# Nanobody substitutions at the surface of a phosphotransferase EIIB domain

A cysteine at the tip of a strand, just before a short loop turns into a helix, was the most distinctive residue of the site examined. The target was a phosphotransferase system EIIB component type 2/3 domain-containing protein from the Terrabacteria group, and the binder was a nanobody (VHH).

Target sequence, possibly one domain of the protein: MSAKILCACANGSGTSLMMQLTVERVVKKLNMDVSEVHHCALAEGTSTATKFDIACFPRNFENMFKSAADSGTVICIPLKNVLSDKEIEEKFIEAGLDKKFAK

Starting nanobody: QWQLVESGGGLVQAGGSLRLSCTASGFEIEDIIGGWYRQTAGNEREWVAFIFEDGYIRYADSVKGRFTISRDNAKNTVYLQMNSLKPEDTAVYYCAAHDTDGEKFEEYWGQGTPVTVSS

The two are predicted to dock like this:
Amino acid sequence: MSAKILCACANGSGTSLMMQLTVERVVKKLNMDVSEVHHCALAEGTSTATKFDIACFPRNFENMFKSAADSGTVICIPLKNVLSDKEIEEKFIEAGLDKKFAK
Amino acid sequence: QWQLVESGGGLVQAGGSLRLSCTASGFEIEDIIGGWYRQTAGNEREWVAFIFEDGYIRYADSVKGRFTISRDNAKNTVYLQMNSLKPEDTAVYYCAAHDTDGEKFEEYWGQGTPVTVSS
């Protein structure tokens, strides 16, 4: 099952890309089947989140993603440190994403 | 209070080399992710290379094998060694630092240093 992953961040054009690069490292380590990792600003992220299987964003903006999370169509992963591969890996495993989207 | 100062840009002939430097003040470069972006006329700013806190390095495919990023924590400086330069590498190069403590995310940018590669 192939996952589409969204990475959204508030504070600039480069940070969401850095999240994407970090997520790509984690999904490779976890041997996940991923067809797309997309990076964007929070405004685009909140409006498009339901088009993805997984959405990653800073924990302090979790309220902006509440509608998407409540929809049941996307698994939302709020992150304390959006660039921590250790936290991303732990949260993906905790949410069962490594099994759900196994290669 | 937090500053990044780039240096080392200029004019160079194709096949040549330049080393860009980015010196931080107000924070320790070893505690953050540092890297380089570039922007050509009429295009979006694109990433070039990053070095993470733990020393992990990523390069854009277009520069892999030609550019080397490194960090000198004693000098609070990130370097980009650019070898085998091509006219396509002509751009304004920006140093960036990413301070991510989970609840808040900050980006810091230098003012840019122009690089021109002549054929």

All structures were computed, and each reported change in binding was a model's assessment of the predicted interface, not a measurement. Each variant was made from, and compared with, the best design so far, called the baseline. Residues were numbered sequentially along each chain, not by an antibody scheme, and belong to the binder unless marked as the target's.

## CDR3 and a position in CDR2

The first variant carried F105K in CDR3. The starting design could not be placed reliably on the target, so F105 had no assignable contacts. The calculation was essentially indifferent to the substitution, and the baseline stayed as it was. Exchanging the aromatic ring for a positive charge left the placement uncertain.

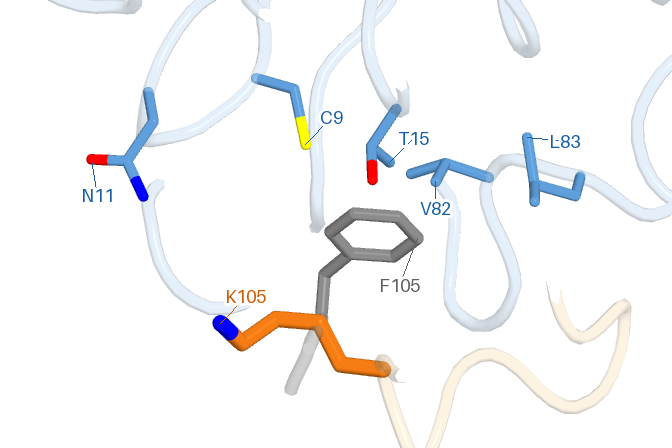
F105K is shown with the old side chain in gray, the new one in orange, and target C9, N11, T15, V82 and L83 in blue. Each close-up shows one of several predicted models, with close polar atoms joined by dashes; some don't hold up in repeat predictions, and the text doesn't count them.

E107Y replaced a CDR3 glutamate, likewise without defined partners, with an aromatic residue. This variant was disfavored by the calculation. It also lacked a dependable binding mode, so no contact could account for the decline.

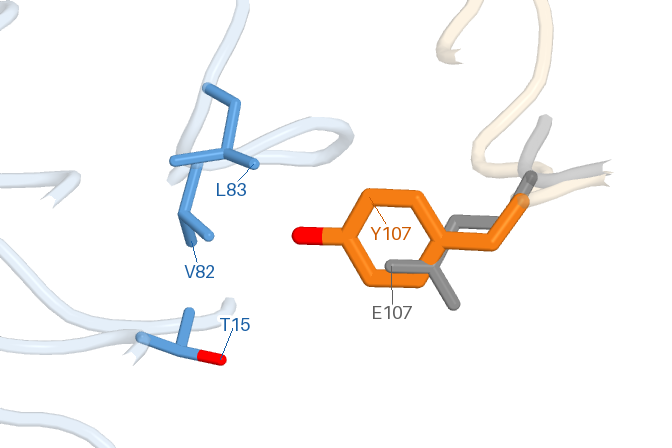
E107Y is shown near target T15, V82 and L83, with the old binder laid onto the new pose.

F52P in CDR2 was combined with the charge reversal E107K, again at positions whose contacts were unknown. The calculation disfavored the pair. The complex remained ill defined, and the effects of the proline and the lysine could not be separated.

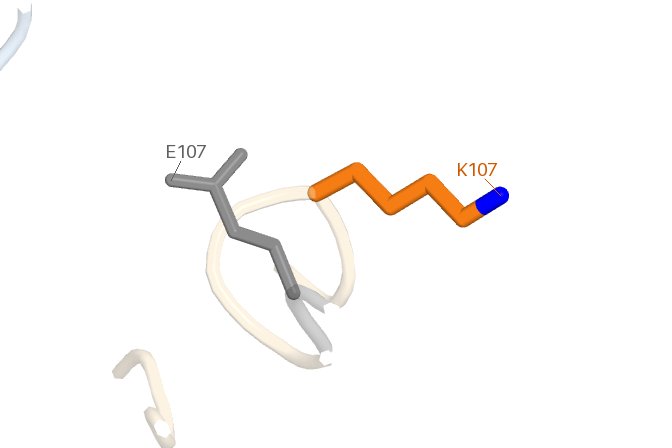
E107K is shown with the old binder laid onto the new pose and no target residue close enough to draw.

H98I and T100V put branched hydrocarbon side chains in place of two polar CDR3 residues with no established partners. Together they were disfavored, leaving the starting design as the baseline. No trustworthy placement emerged to suggest a reason.

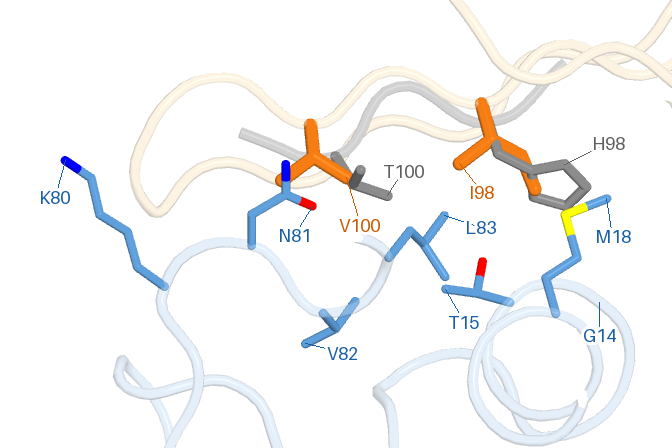
H98I and T100V are shown with target G14, T15, M18 and K80 through L83.

H98F and G102D introduced a phenyl ring and a carboxylate into CDR3, where neither the histidine nor the glycine had assignable contacts. This variant was favored by the calculation and became the baseline. The nanobody now took a defined position, with F98 against target G14 and M18 in the helix and D102 against target K80 in a neighboring loop. A flat ring may have suited the surface left open by the target glycine, and an acid may have suited the nearby lysine, but neither substitution could be credited alone.

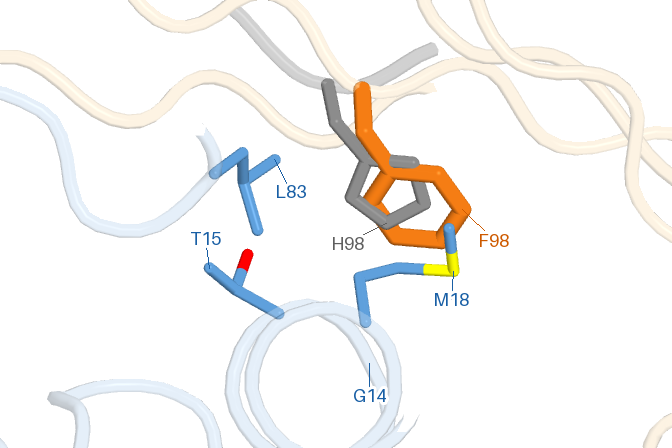
H98F is shown with target G14, T15, M18 and L83.

## CDR3 and the target loops

F105E put a carboxylate in place of a ring that had rested against target C9, P58 and V82. The calculation favored it, and it was carried forward. E105 contacted target C9, A10 and P58 and hydrogen bonded to the backbone of target A10 and N11, while its own backbone bonded to target N11. Elsewhere, F98 reached target T15, and D54 was no longer close to the like charge of target D85. Backbone NH groups in a loop can cradle an anion, which probably explained the preference for glutamate.

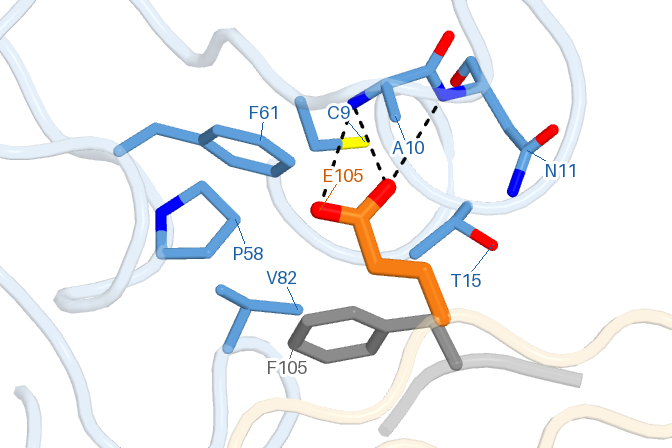
F105E is shown with target C9, A10, N11, T15, P58, F61 and V82.

D102A removed the carboxylate from a CDR3 residue that, in this baseline, only grazed target K80. The result was disfavored. A102 made marginal contact with target N81, E103 lost a backbone-to-backbone hydrogen bond with target K80, and E105 left target P58, while D54 again approached target D85. The aspartate may therefore have mattered more for the shape or charge of the loop than for direct contact.

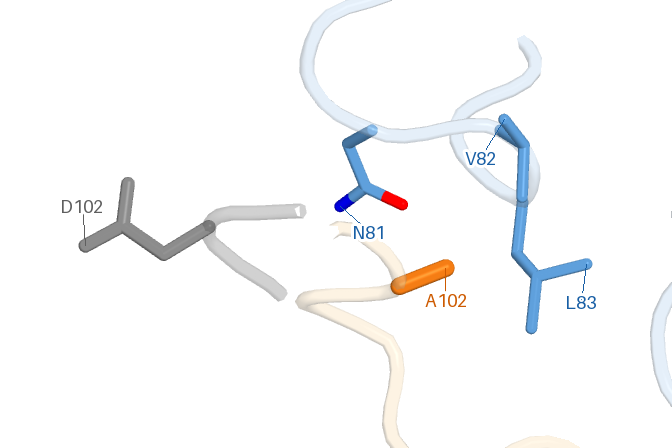
D102A is shown near target N81, V82 and L83, with the old binder superimposed on the new pose.

T100V was next made alone, at a threonine that hydrogen bonded to target N81 and lay against target V82 and L83. It was disfavored by the calculation. Valine, similar in shape but lacking the hydroxyl, kept only target L83. E103 lost its salt bridge to target R59 and its backbone bond to target K80, although D102 took up contacts with both residues and E105 reached target T15. In this baseline, the rearrangement apparently did not repay the lost polar interactions.

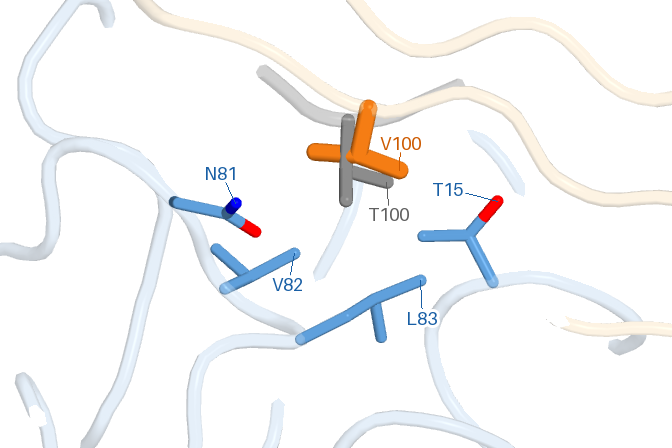
T100V is shown with target T15, N81, V82 and L83.

E105Q exchanged the carboxylate bonded to the backbone of target A10 and N11 for a neutral amide of nearly equal size. The calculation disfavored the amide. Q105 touched target C9, T15 and P58 and kept the bond from its own backbone to target N11, but the side-chain bonds to the target backbone disappeared. In CDR2, R58 gained contact with target L21 and F52 lost target T22. The comparison suggested that the loop preferred a charged hydrogen-bond acceptor, and that shape alone was insufficient.

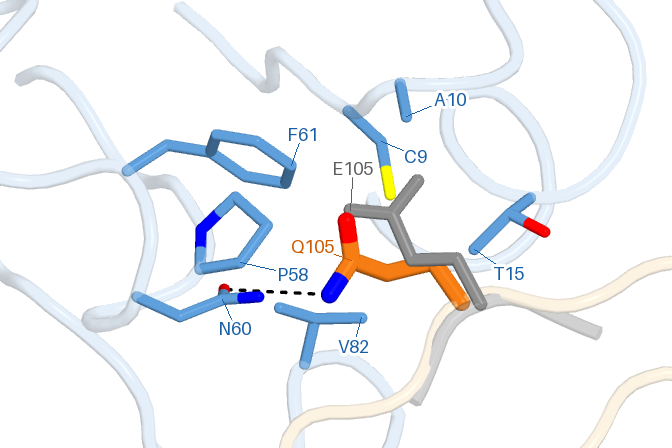
E105Q is shown with target C9, A10, T15, P58, N60, F61 and V82.

## The target helix and the surrounding CDR positions

F52W enlarged a CDR2 ring that had leaned on target T22. Tryptophan was favored by the calculation and entered the baseline. W52 spread across target M18, L21 and T22 and hydrogen bonded to that threonine. Framework Y37 also gained a bond to the backbone of target G14, although D54 moved near target D85 again. The indole probably suited this partly polar helix face by offering both a broad surface and an NH donor.

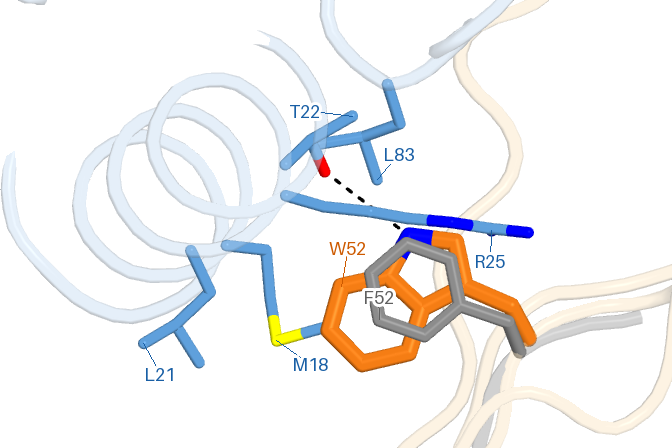
F52W is shown with target M18, L21, T22, R25 and L83.

G34T added a branched side chain at a CDR1 glycine that had no persistent contact with the target. The calculation favored this variant, and T34 was retained. The threonine made no lasting contact either, so the interface did not explain the gain. A stiffer or better filled nanobody structure was one possibility.

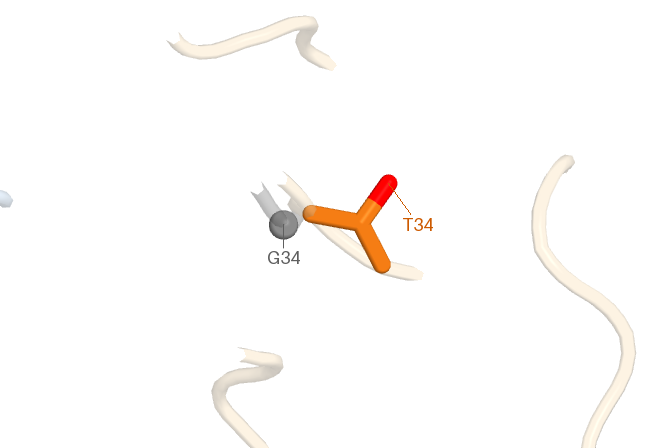
G34T is shown with no target residue near enough to be drawn.

E53P in CDR2 was paired with T100V in CDR3. E53 had no regular partner, whereas T100 still bonded to target N81 and touched target V82 and L83. The combination was favored, and both substitutions were carried forward. P53 stayed off the target, and V100 lay against target N81 and L83. I33 gained target M18 as W52 lost it, E105 gained target T15, and F98 drew away from target T15 and L83. Proline may have steadied CDR2 enough to offset a valine that had been disfavored alone. However, the baseline had since acquired W52 and T34, so the credit could not be assigned.

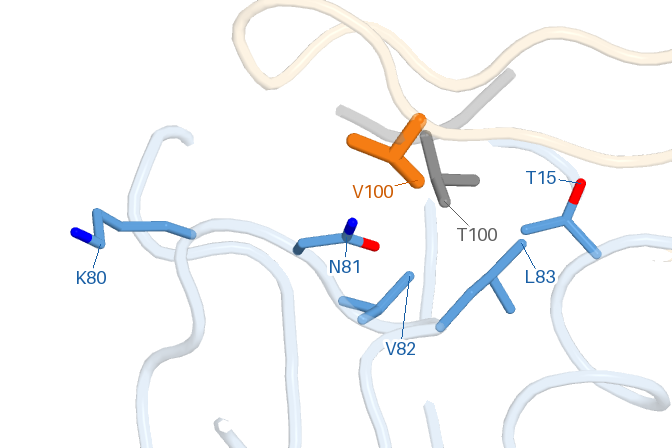
T100V is shown with target T15 and K80 through L83.

## Acidic residues of CDR2 and CDR3

D99L put a hydrophobic side chain in place of a CDR3 aspartate that lightly brushed target L83. Leucine was disfavored by the calculation. It found no consistent partner, and the other contacts were unchanged. The contacts offered little explanation, though the aspartate may have supported the loop's conformation.

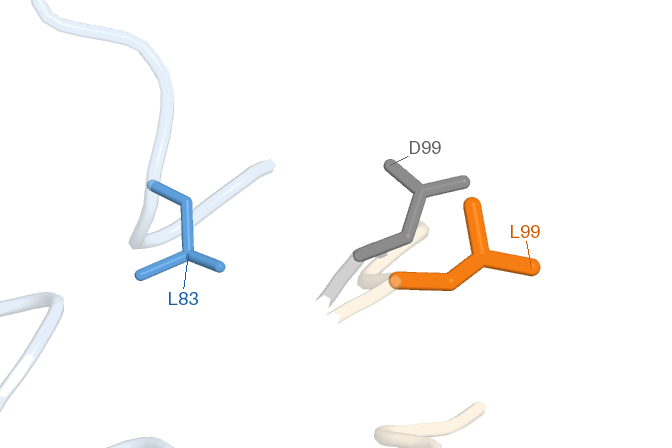
D99L is shown beside target L83.

D54L removed a CDR2 carboxylate that formed a salt bridge with target R25 but also sat near the negative charge of target D85. The calculation strongly disfavored it, and the nanobody could no longer be placed with confidence. The pairing with arginine, or the aspartate's role in shaping CDR2, apparently outweighed any repulsion.

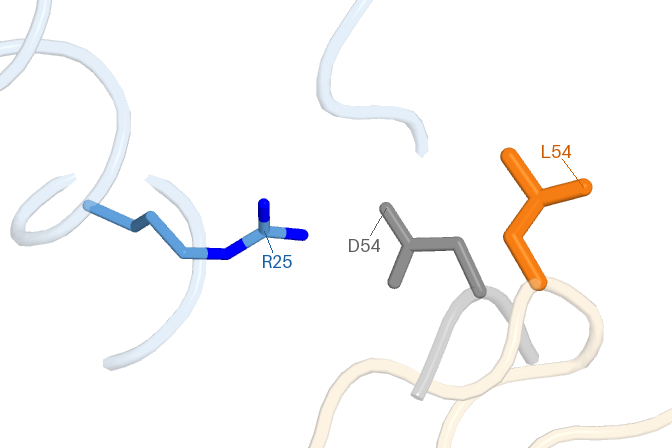
D54L is shown beside target R25.

D54E lengthened the acid paired with target R25, while D99Y replaced the aspartate at the edge of target L83. This variant was strongly disfavored. E54 lay along target R25 and kept the salt bridge, still near target D85, and Y99 had no stable contact. F98 regained target T15, but E103 lost its contacts with target R59 and K80, including the salt bridge. That disturbance in CDR3 may have contributed, although either substitution could have been responsible.

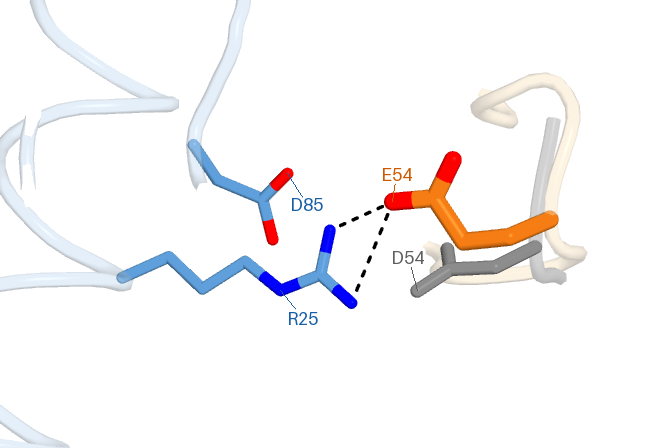
D54E is shown with target R25 and D85.

E103D shortened a CDR3 glutamate that lay against target R59 and K80 and formed a salt bridge with the arginine. The shorter acid was disfavored by the calculation. D103 only skimmed target N60, and D102 took over the bridge to target R59. V100 traded its packing against target N81 for a backbone hydrogen bond, and F98 touched target T15. Because the charge was unchanged, the longer reach of glutamate was the likely advantage.

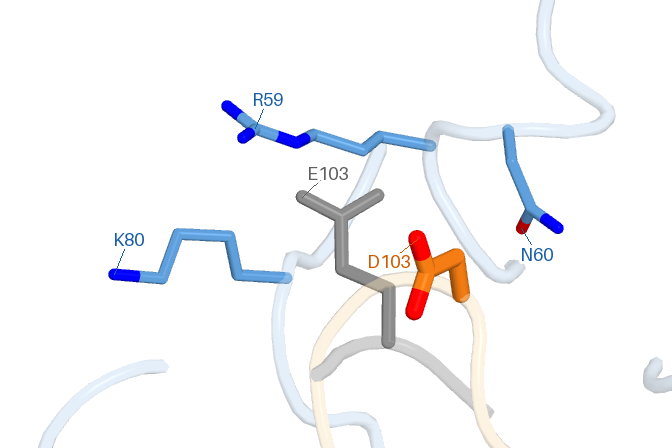
E103D is shown with target R59, N60 and K80.

## Side chains facing target L21 and L83

W52Q substituted a flexible amide for the indole that covered target L21 and hydrogen bonded to target T22. The calculation disfavored it by a wide margin. No reliable binding mode remained. Glutamine can also donate a hydrogen bond, so the large aromatic surface was probably central to the contribution of tryptophan.

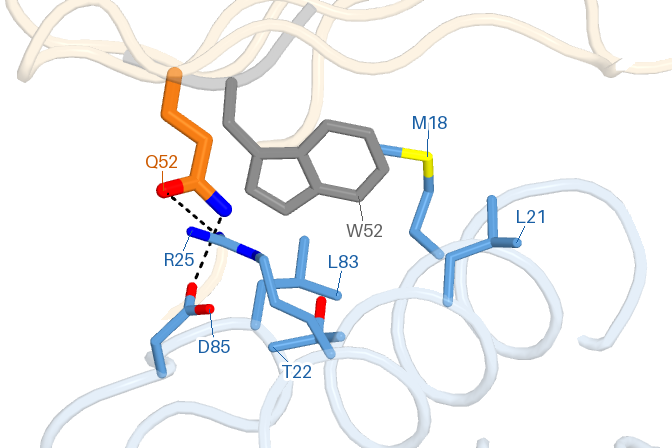
W52Q is shown with target M18, L21, T22, R25, L83 and D85.

V100I added a carbon to the CDR3 valine nestled against target N81 and L83. This variant was heavily disfavored. I100 kept target L83 and made a backbone hydrogen bond to target N81, but I33 lost target M18 and W52 lost its bond to target T22. The extra bulk may have shifted the nanobody enough to loosen its modelled hold on the helix.

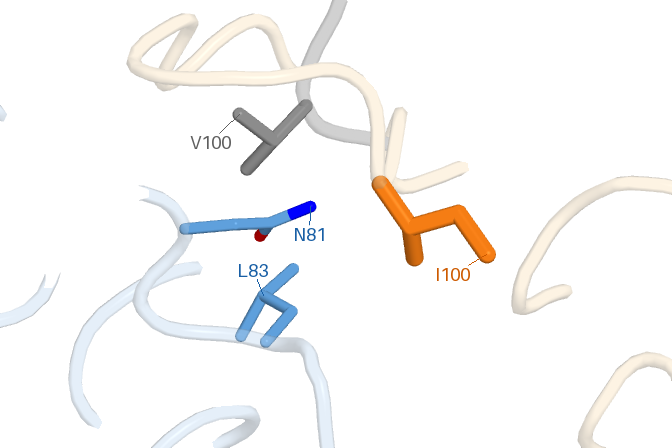
V100I is shown near target N81 and L83, with the old binder laid onto the new pose.

## The whole interface

The best design overall carried G34T, F52W, E53P, H98F, T100V, G102D and F105E, and the calculation strongly favored it over the start.

Final nanobody: QWQLVESGGGLVQAGGSLRLSCTASGFEIEDIITGWYRQTAGNEREWVAFIWPDGYIRYADSVKGRFTISRDNAKNTVYLQMNSLKPEDTAVYYCAAFDVDDEKEEEYWGQGTPVTVSS

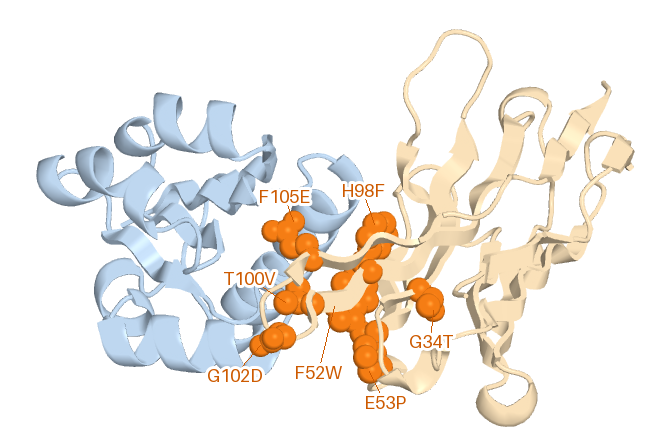
The final complex is shown with the target in pale blue, the binder in pale orange, and the side chains that differ from the start as orange spheres.

Its confidently predicted interface also relied on unchanged residues. Framework Y37 and W47 contacted target L17, with W47 extending to target L21, while I33 and F50 covered target M18. Y56 lay against target R25, and R58 formed a salt bridge with target E24. E107 touched target N11 and hydrogen bonded to target T15.

The predictions favored a binder that covered the target helix with aromatic side chains, notably tryptophan at position 52 against target L21 and T22. Phenylalanine at 98 sat over target G14 and M18, although it was never tested alone. Around this core they favored acids: glutamate at 105 for the loop backbone after target C9, glutamate at 103 to reach target R59, and aspartate at 54 for target R25. Position 100 called for a small branched residue beside target N81 and L83, with valine favored only in combination. Threonine at 34 and aspartates at 99 and 102 were preferred to the alternatives compared with them, despite little direct contact.

The predictions argued against neutralizing the acids at 54 or 105, shortening the acid at 103, giving up the aromatic ring at 52, or enlarging position 100 to isoleucine. Variants that replaced E107 were also disfavored, although they were tested only before the nanobody had a defined position on the target.